# Editing a minibinder against the flagellar assembly factor FliW

The starting design was a 63-residue minibinder with three helices and two short strands, spread across the surface of FliW from Planctomycetota.

Target sequence: MKLKTTRFGDVEVLESDEILFPSGLIGIEQCTRWVLLADALNPALGWLQSVDRGELAMAVVSPRRFVSDYRVRVSSRETAAIGLESSADAQVLVLLSKGNDGLVVNLKAPLVIHLSKRLGRQVIAKDDHAVQYVLGATVPFRRSA

Starting design: MKKEYTKEELIEMIEEAFEELDKPKNEKEKKEYVKKNLEALSLEDVKEYFGGKLKKNNLIIES

Backbone model:
């Protein structure tokens, strides 16, 4: 199927690539159908693109590429909503954005995706994680040097 | 060939991607970016793409 997206124009996807978030994302609960787009120029970066609203795309990364000891504790009630019985069947991603002090990830509300059932949920970690975690000061590495 | 990048290099690459996406683009430039750089992930490829060789899950399910 062809997605008409604001950021990327027309993007071809398979129906089997679709991930259902039955409760959407926090603040946009009505958007339940998403796809993940890989960025070949940045292998750590993906885009969670809404199928329902072509103007909505959220940058995502695996927090383990950037926060090496990241662990997230979630209730079995939340994982049951996507039929997740084993953590081995899930991928954890976090939303990434550009803030005032550099790149920021939401470690408190990660995305949990059941890889075989194609179901996802944005969950609230029981841990004391930051909603706005700066990945590192982007002190200008003197590119002119 | 696939994971030579440090965390700092990845951060810089992501920042460059955001700067590029913040620039106005005509339709030719959008089409070129998508054609070169974006592909929909099958869910079989997600774990390898984002996590690579992670042998331990960092998700803990509590009753």
């Amino acid at each position: 199927m062809k997605l008409k997206t604001t950021r990327f124009g027309d993007v071809e996807v398979l129906e089997s690539d679709e991930i259902l978030f039955p409760s959407g994302l926090i603040g946009i609960e009505q958007c339940t159908r998403w796809v993940l787009l890989a960025d070949a120029l940045n292998p750590a970066l993906g885009w969670l693109q809404s199928v329902d609203r072509g103007e909505l795309a959220m940058a995502v990364v695996s927090p383990r590429r950037f926060v090496s000891d990241y662990r997230v504790r979630v209730s079995s009630r939340e994982t049951a909503a996507i039929g997740l019985e084993s953590s081995a069947d899930a991928q954890v991603l976090v939303l990434l954005s550009k803030g005032n002090d550099g790149l920021v990830v939401n470690l408190k509300a990660p995305l949990v995706i059941h890889l075989s059932k194609r179901l996802g949920r944005q969950v609230i970690a029981k841990d004391d994680h930051a909603v706005q975690y700066v990945l590192g000061a982007t002190v200008p590495f003197r590119r002119s040097a | 060939m696939k994971k030579e990048y440090t965390k700092e290099e990845l951060i810089e690459m992501i920042e460059e991607a955001f700067e590029e996406l913040d620039k106005p683009k005509n339709e030719k430039e959008k089409k070129e970016y998508v054609k070169k750089n974006l592909e929909a992930l099958s869910l079989e490829d997600v774990k390898e793409y984002f996590g690579g060789k992670l042998k331990k899950n960092n998700l803990i399910i509590e009753s």

The binder's first helix laid L10, I11, I14 and F18 along a largely hydrophobic surface that included target L45, F66, L96 and L103. Its first strand paired with the target backbone around A38, and its third helix set Y49 and F50 against the target. Its second strand ran beside target V72 to S76.

All structures and binding outcomes here are computed predictions, not measurements. Each mutant was compared with the parent, meaning the best design up to that point.

## F18D and E62L

Binder F18 had rested on target W47, A59, L96 and K98, while binder E62 formed salt bridges with target R73 and K126. Together, F18D and E62L greatly reduced predicted binding, and the mutant could not be placed reliably. Putting a charge in a hydrophobic patch and removing the salt bridges could each have been responsible.

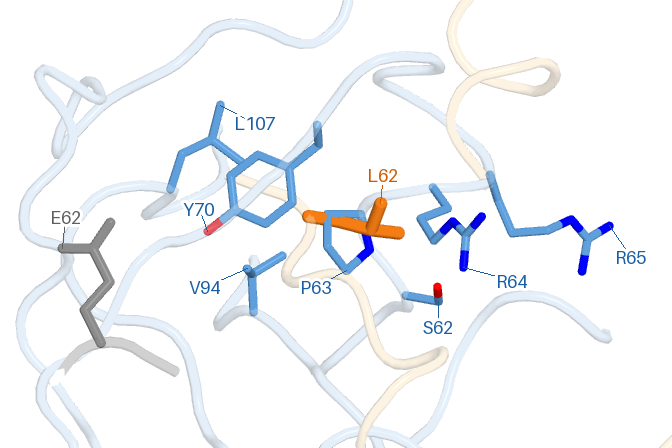
E62L, laid onto the parent's pose near target P63, R64, R65 and Y70, with the old side chain gray, the new one orange and target residues blue. Each close-up shows one of several predicted models, with close polar atoms joined by dashes; the description keeps to bonds found in a majority of the models.

## L21Q

Binder L21, which touched target R7 and W47, became glutamine. The edit was predicted to be harmless but was not kept. Q21 still lay against W47 and added a hydrogen bond to R7, suggesting that a neutral polar side chain of sufficient reach could stand in for leucine.

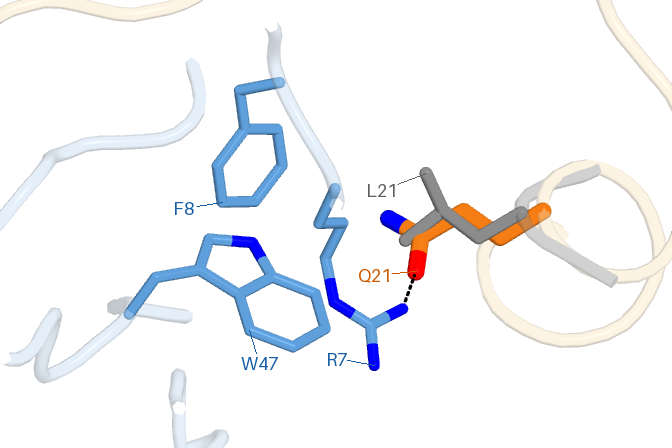
L21Q beside target R7, F8 and W47.

## K7F and E12D

These edits changed binder K7, which leaned on target F66, and binder E12, which had no lasting contact. Predicted binding was unchanged, and the parent stayed. F7 reached target L135 and G136 as well as F66, but the extra packing brought no evident benefit.

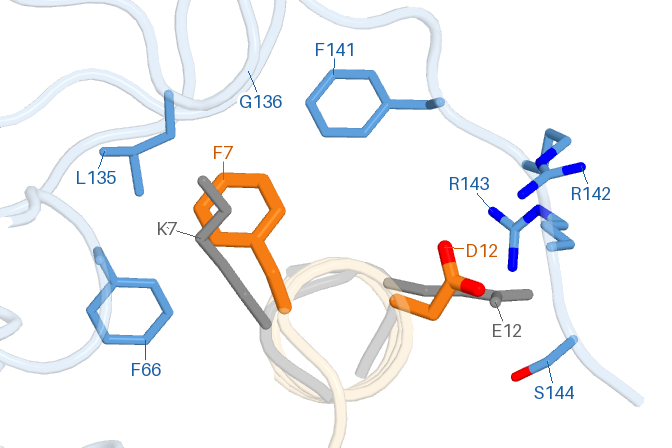
K7F and E12D, with target residues including F66, L135 and G136.

## K30Y

Tyrosine replaced binder K30, a second-helix residue that had hydrogen-bonded to the backbone of target T6. Predicted binding improved, and this mutant became the parent. Y30 itself made no consistent contact in this model. Elsewhere, binder L38 gained packing with target L37, and binder Y49 and F50 with target A44. The benefit may have come indirectly, through how the binder settled.

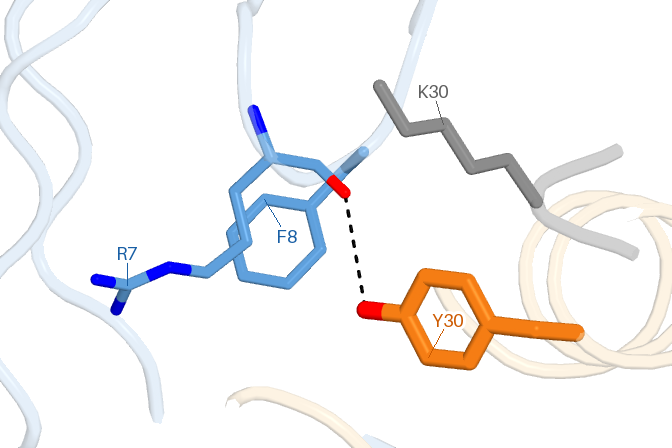
K30Y near target R7 and F8, with the old binder laid onto the new pose.

## L41S and L54V

Binder L41 had packed against target L36 and A38 and shared a backbone hydrogen bond with L36. Binder L54 had touched target R64 and R65. Shortening both was predicted to be very harmful, and no reliable bound arrangement emerged. Serine may have withdrawn hydrophobic support from the strand pairing, although its effect could not be separated from that of valine.

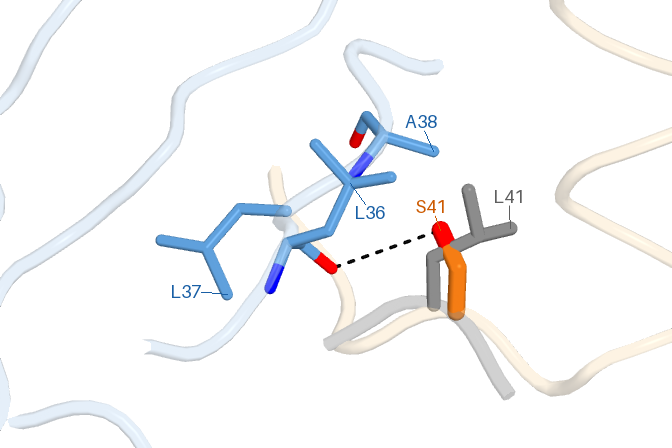
L41S beside target L36, L37 and A38.

## F50V

The ring of binder F50 had nestled among target L36, A44, G46, V60, V61 and L93. Exchanging it for valine was expected to reduce affinity sharply, and the mutant had no dependable placement. Valine, though hydrophobic, was probably too small to fill this pocket. Because the edit came alone, it pointed to F50 as an anchor.

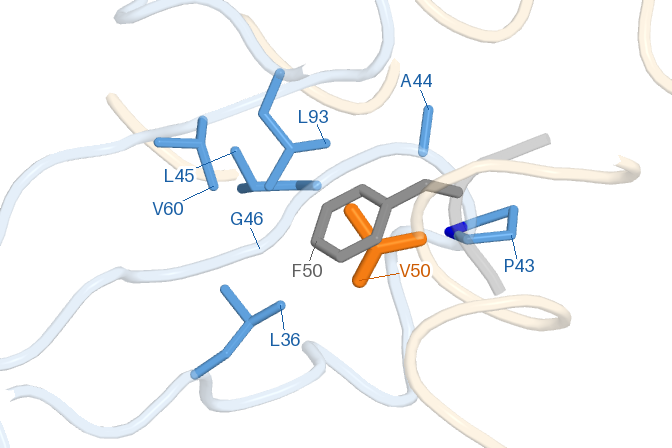
F50V among target L36, A44, G46, V60 and L93.

## S63D

The binder's last residue, S63, had only grazed target S76 and K126. With aspartate there, predicted binding was reduced. D63 remained just as loosely engaged, while packing elsewhere showed both gains and losses. The contacts offered no clear explanation.

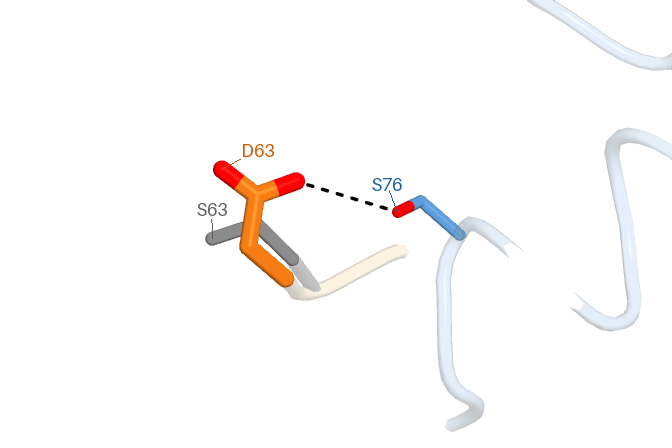
S63D next to target S76.

## L10R and S63L

Binder L10 had lain on target P43, A44 and F66, and binder S63 at the fringe of the interface. The paired edits were predicted to be strongly harmful. R10 came close to target R65, and L63 made a backbone hydrogen bond to target S76. Binder Y49 and F50 lost contact with target A44, as did binder L54 with R65. Repulsion between the arginines was a plausible cause, though S63L may have contributed.

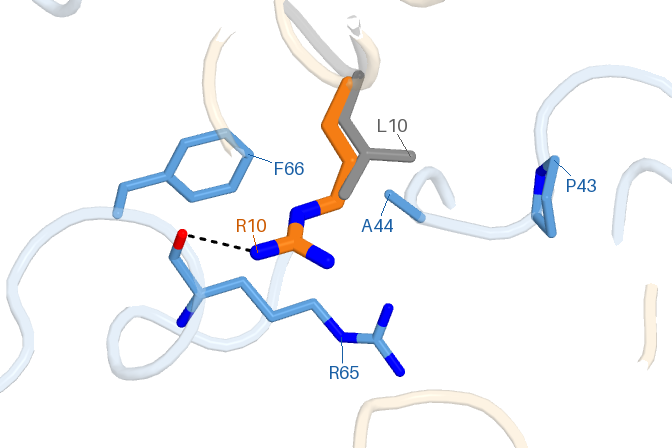
L10R with target P43, A44, R65 and F66.

## N37H and G52A

Binder N37 had shared a backbone hydrogen bond with target A40 and touched target L41, while binder G52 only brushed target R65. Predicted binding fell steeply in the double mutant. H37 preserved both contacts, and A52 had no steady partner, so local contacts explained little. The loop may have needed a backbone shape that glycine adopts more easily, but neither edit was tested alone.

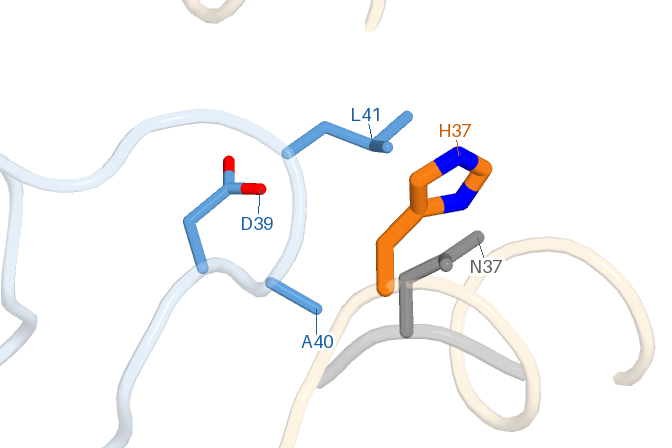
N37H beside target D39, A40 and L41.

## K56I

Binder K56, a loop residue in faint contact with target R64, became isoleucine. Predicted binding was unchanged, and the edit was dropped. I56 packed against R64, but binder L54 lost its own contact with that residue, so one interaction may simply have replaced another.

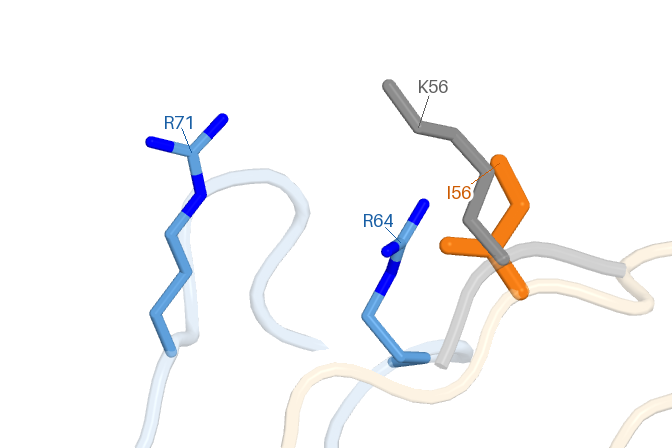
K56I near target R64 and R71.

## L10Y

Tyrosine took the place of binder L10 over target P43, A44 and F66. This was predicted to be harmless, and the parent was retained. Y10 contacted target A44, R65 and F66, the same residues that R10 had reached. The site evidently had room for a large neutral group, consistent with charge being the difficulty for arginine.

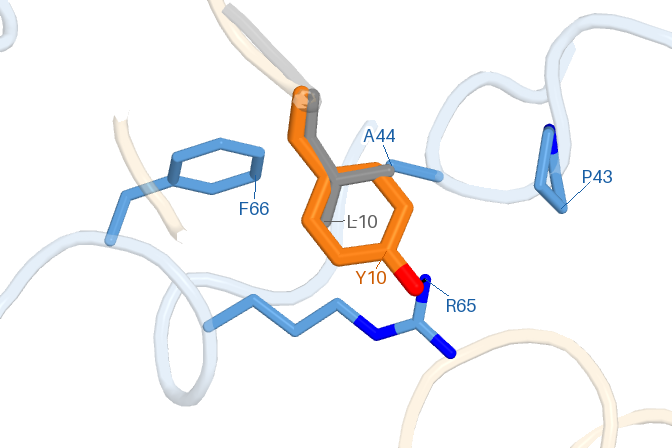
L10Y with target P43, A44, R65 and F66.

## L21D

Binder L21, still against target R7 and W47, was changed to aspartate. The edit was expected to reduce affinity greatly. D21 held no stable contact, despite the positive charge of R7. Leucine and glutamine had both reached W47, whereas aspartate was probably too short and too costly to strip of water.

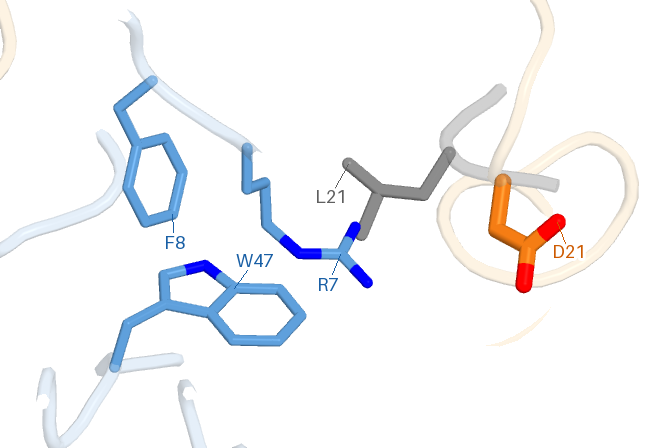
L21D beside target R7, F8 and W47.

## Y33M and N58W

Binder Y33 had touched target L41. Binder N58 had lain against target R64 and Y70, with a backbone hydrogen bond to V72. The combination was predicted to be harmful. W58 added contacts with target P63, R71 and V92, but M33 disengaged, binder L54 left target R64 and R65, and binder N57 lost its hydrogen bond to target S87. Either the missing tyrosine or a loop disturbed by tryptophan could have outweighed the added packing.

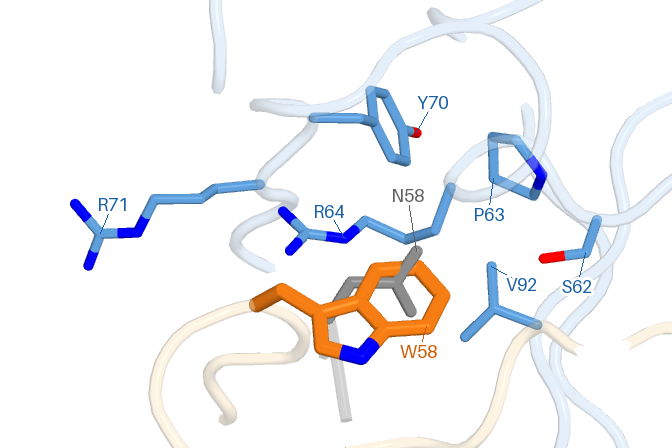
N58W among target P63, R64, Y70, R71 and V92.

## K56P

Proline replaced binder K56, which had skimmed target R64. Predicted binding stayed about the same, and lysine was kept. P56 also met R64 only lightly. With isoleucine and proline both tolerated, this side chain seemed to matter little.

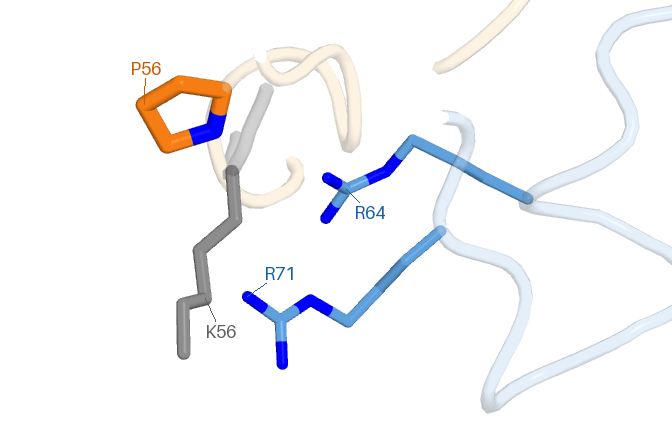
K56P near target R64 and R71.

## A17V and L38I

Binder A17 had scarcely reached target N42, while binder L38 sat against target F8, L37 and D39. The two edits were expected to enhance affinity, and both passed into the new parent. V17 now packed against target N42 and L45, and I38 kept the same partners as leucine. Valine may have filled a small gap, and the β-branched isoleucine may have suited its strand, but their shares of the gain were unknown.

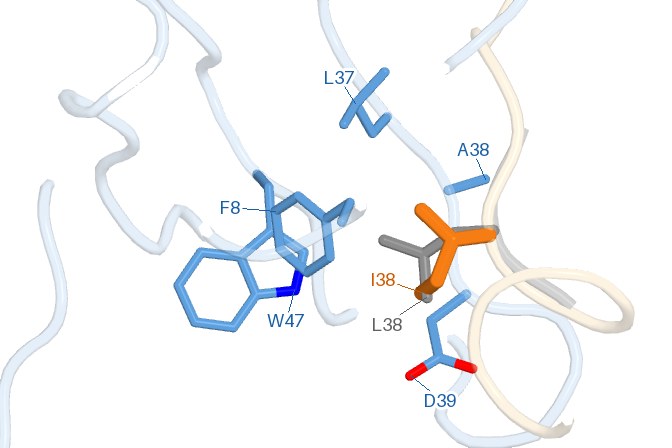
L38I with target F8, L37, D39 and W47.

## I60R and S63D

Binder I60 had paired through its backbone with target V72 and V74 and touched R73, while binder S63 lay loosely by target S76 and K126. Predicted binding was unchanged, and neither edit was kept. R60 preserved the pairing and packing, and D63 hydrogen-bonded to S76 and, through its backbone, to K126. Since S63D alone had been unfavorable in the earlier parent, its effect appeared to depend on context.

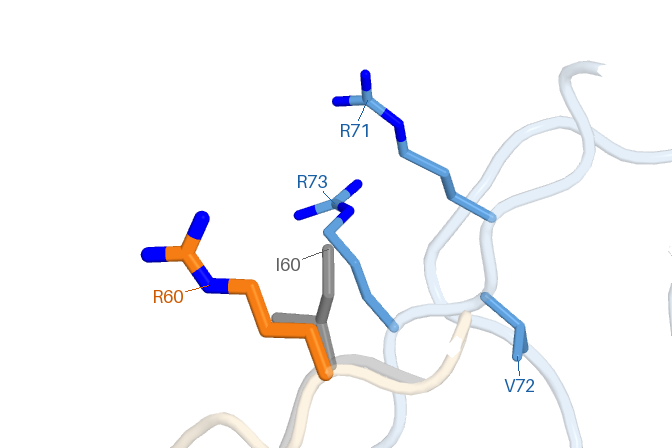
I60R alongside target R71, V72 and R73.

## N26D and I60R

Binder N26, a loop residue with no regular target partner, was edited together with I60, which lay along target V72 to V74. The pair was predicted to be harmless, and the parent stood. D26 stayed free of steady contact, and R60 again retained the contacts of isoleucine. Position 60 probably worked mainly through its backbone.

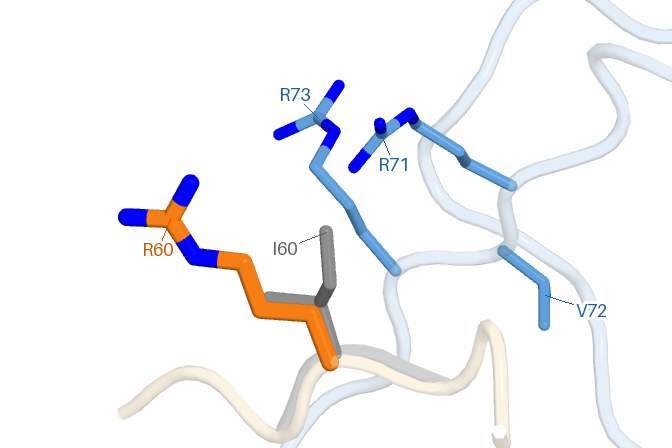
I60R with target R71, V72 and R73.

## The final design and what FliW wants from a binder

The best design carried A17V, K30Y and L38I, and its predicted binding was much improved over the start.

Final design: MKKEYTKEELIEMIEEVFEELDKPKNEKEYKEYVKKNIEALSLEDVKEYFGGKLKKNNLIIES

Its interface was modelled with confidence. In this model, binder Y30 hydrogen-bonded to the backbone of target R7, and binder D22 formed a salt bridge with target K98.

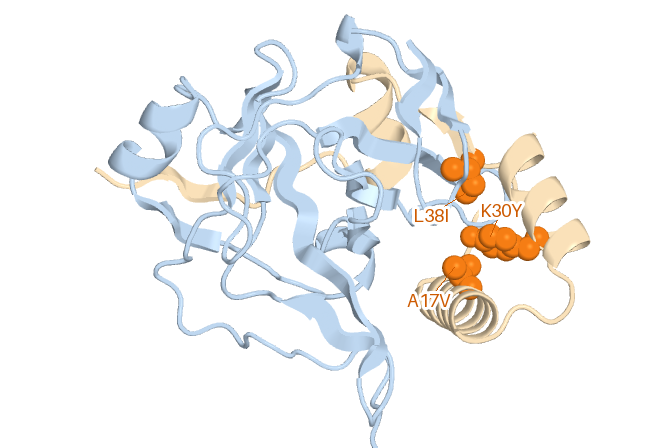
The final complex, with the target pale blue, the binder pale orange and the side chains that differ from the start as orange spheres.

The predictions favored a binder that combined hydrophobic anchors with backbone pairing along target L36 to A40 and V72 to S76. The clearest anchor was the large aromatic side chain at binder position 50. Binder position 21 favored a neutral residue long enough to reach target W47, and position 10 accepted leucine or tyrosine. Paired edits suggested, less firmly, keeping binder F18, L41 and L54 hydrophobic, E62 acidic, and Y33, N37, G52 and N58 as they were.

The predicted gains came from tyrosine at binder position 30 and from valine at 17 together with isoleucine at 38. Positions 7, 12, 26, 56 and 60 tolerated the edits tried, and added contacts alone did not ensure a gain. The predictions argued against shrinking F50 or placing aspartate at 21 and, more tentatively, against burying a charge at 18, altering S63 or bringing a positive side chain close to target R65.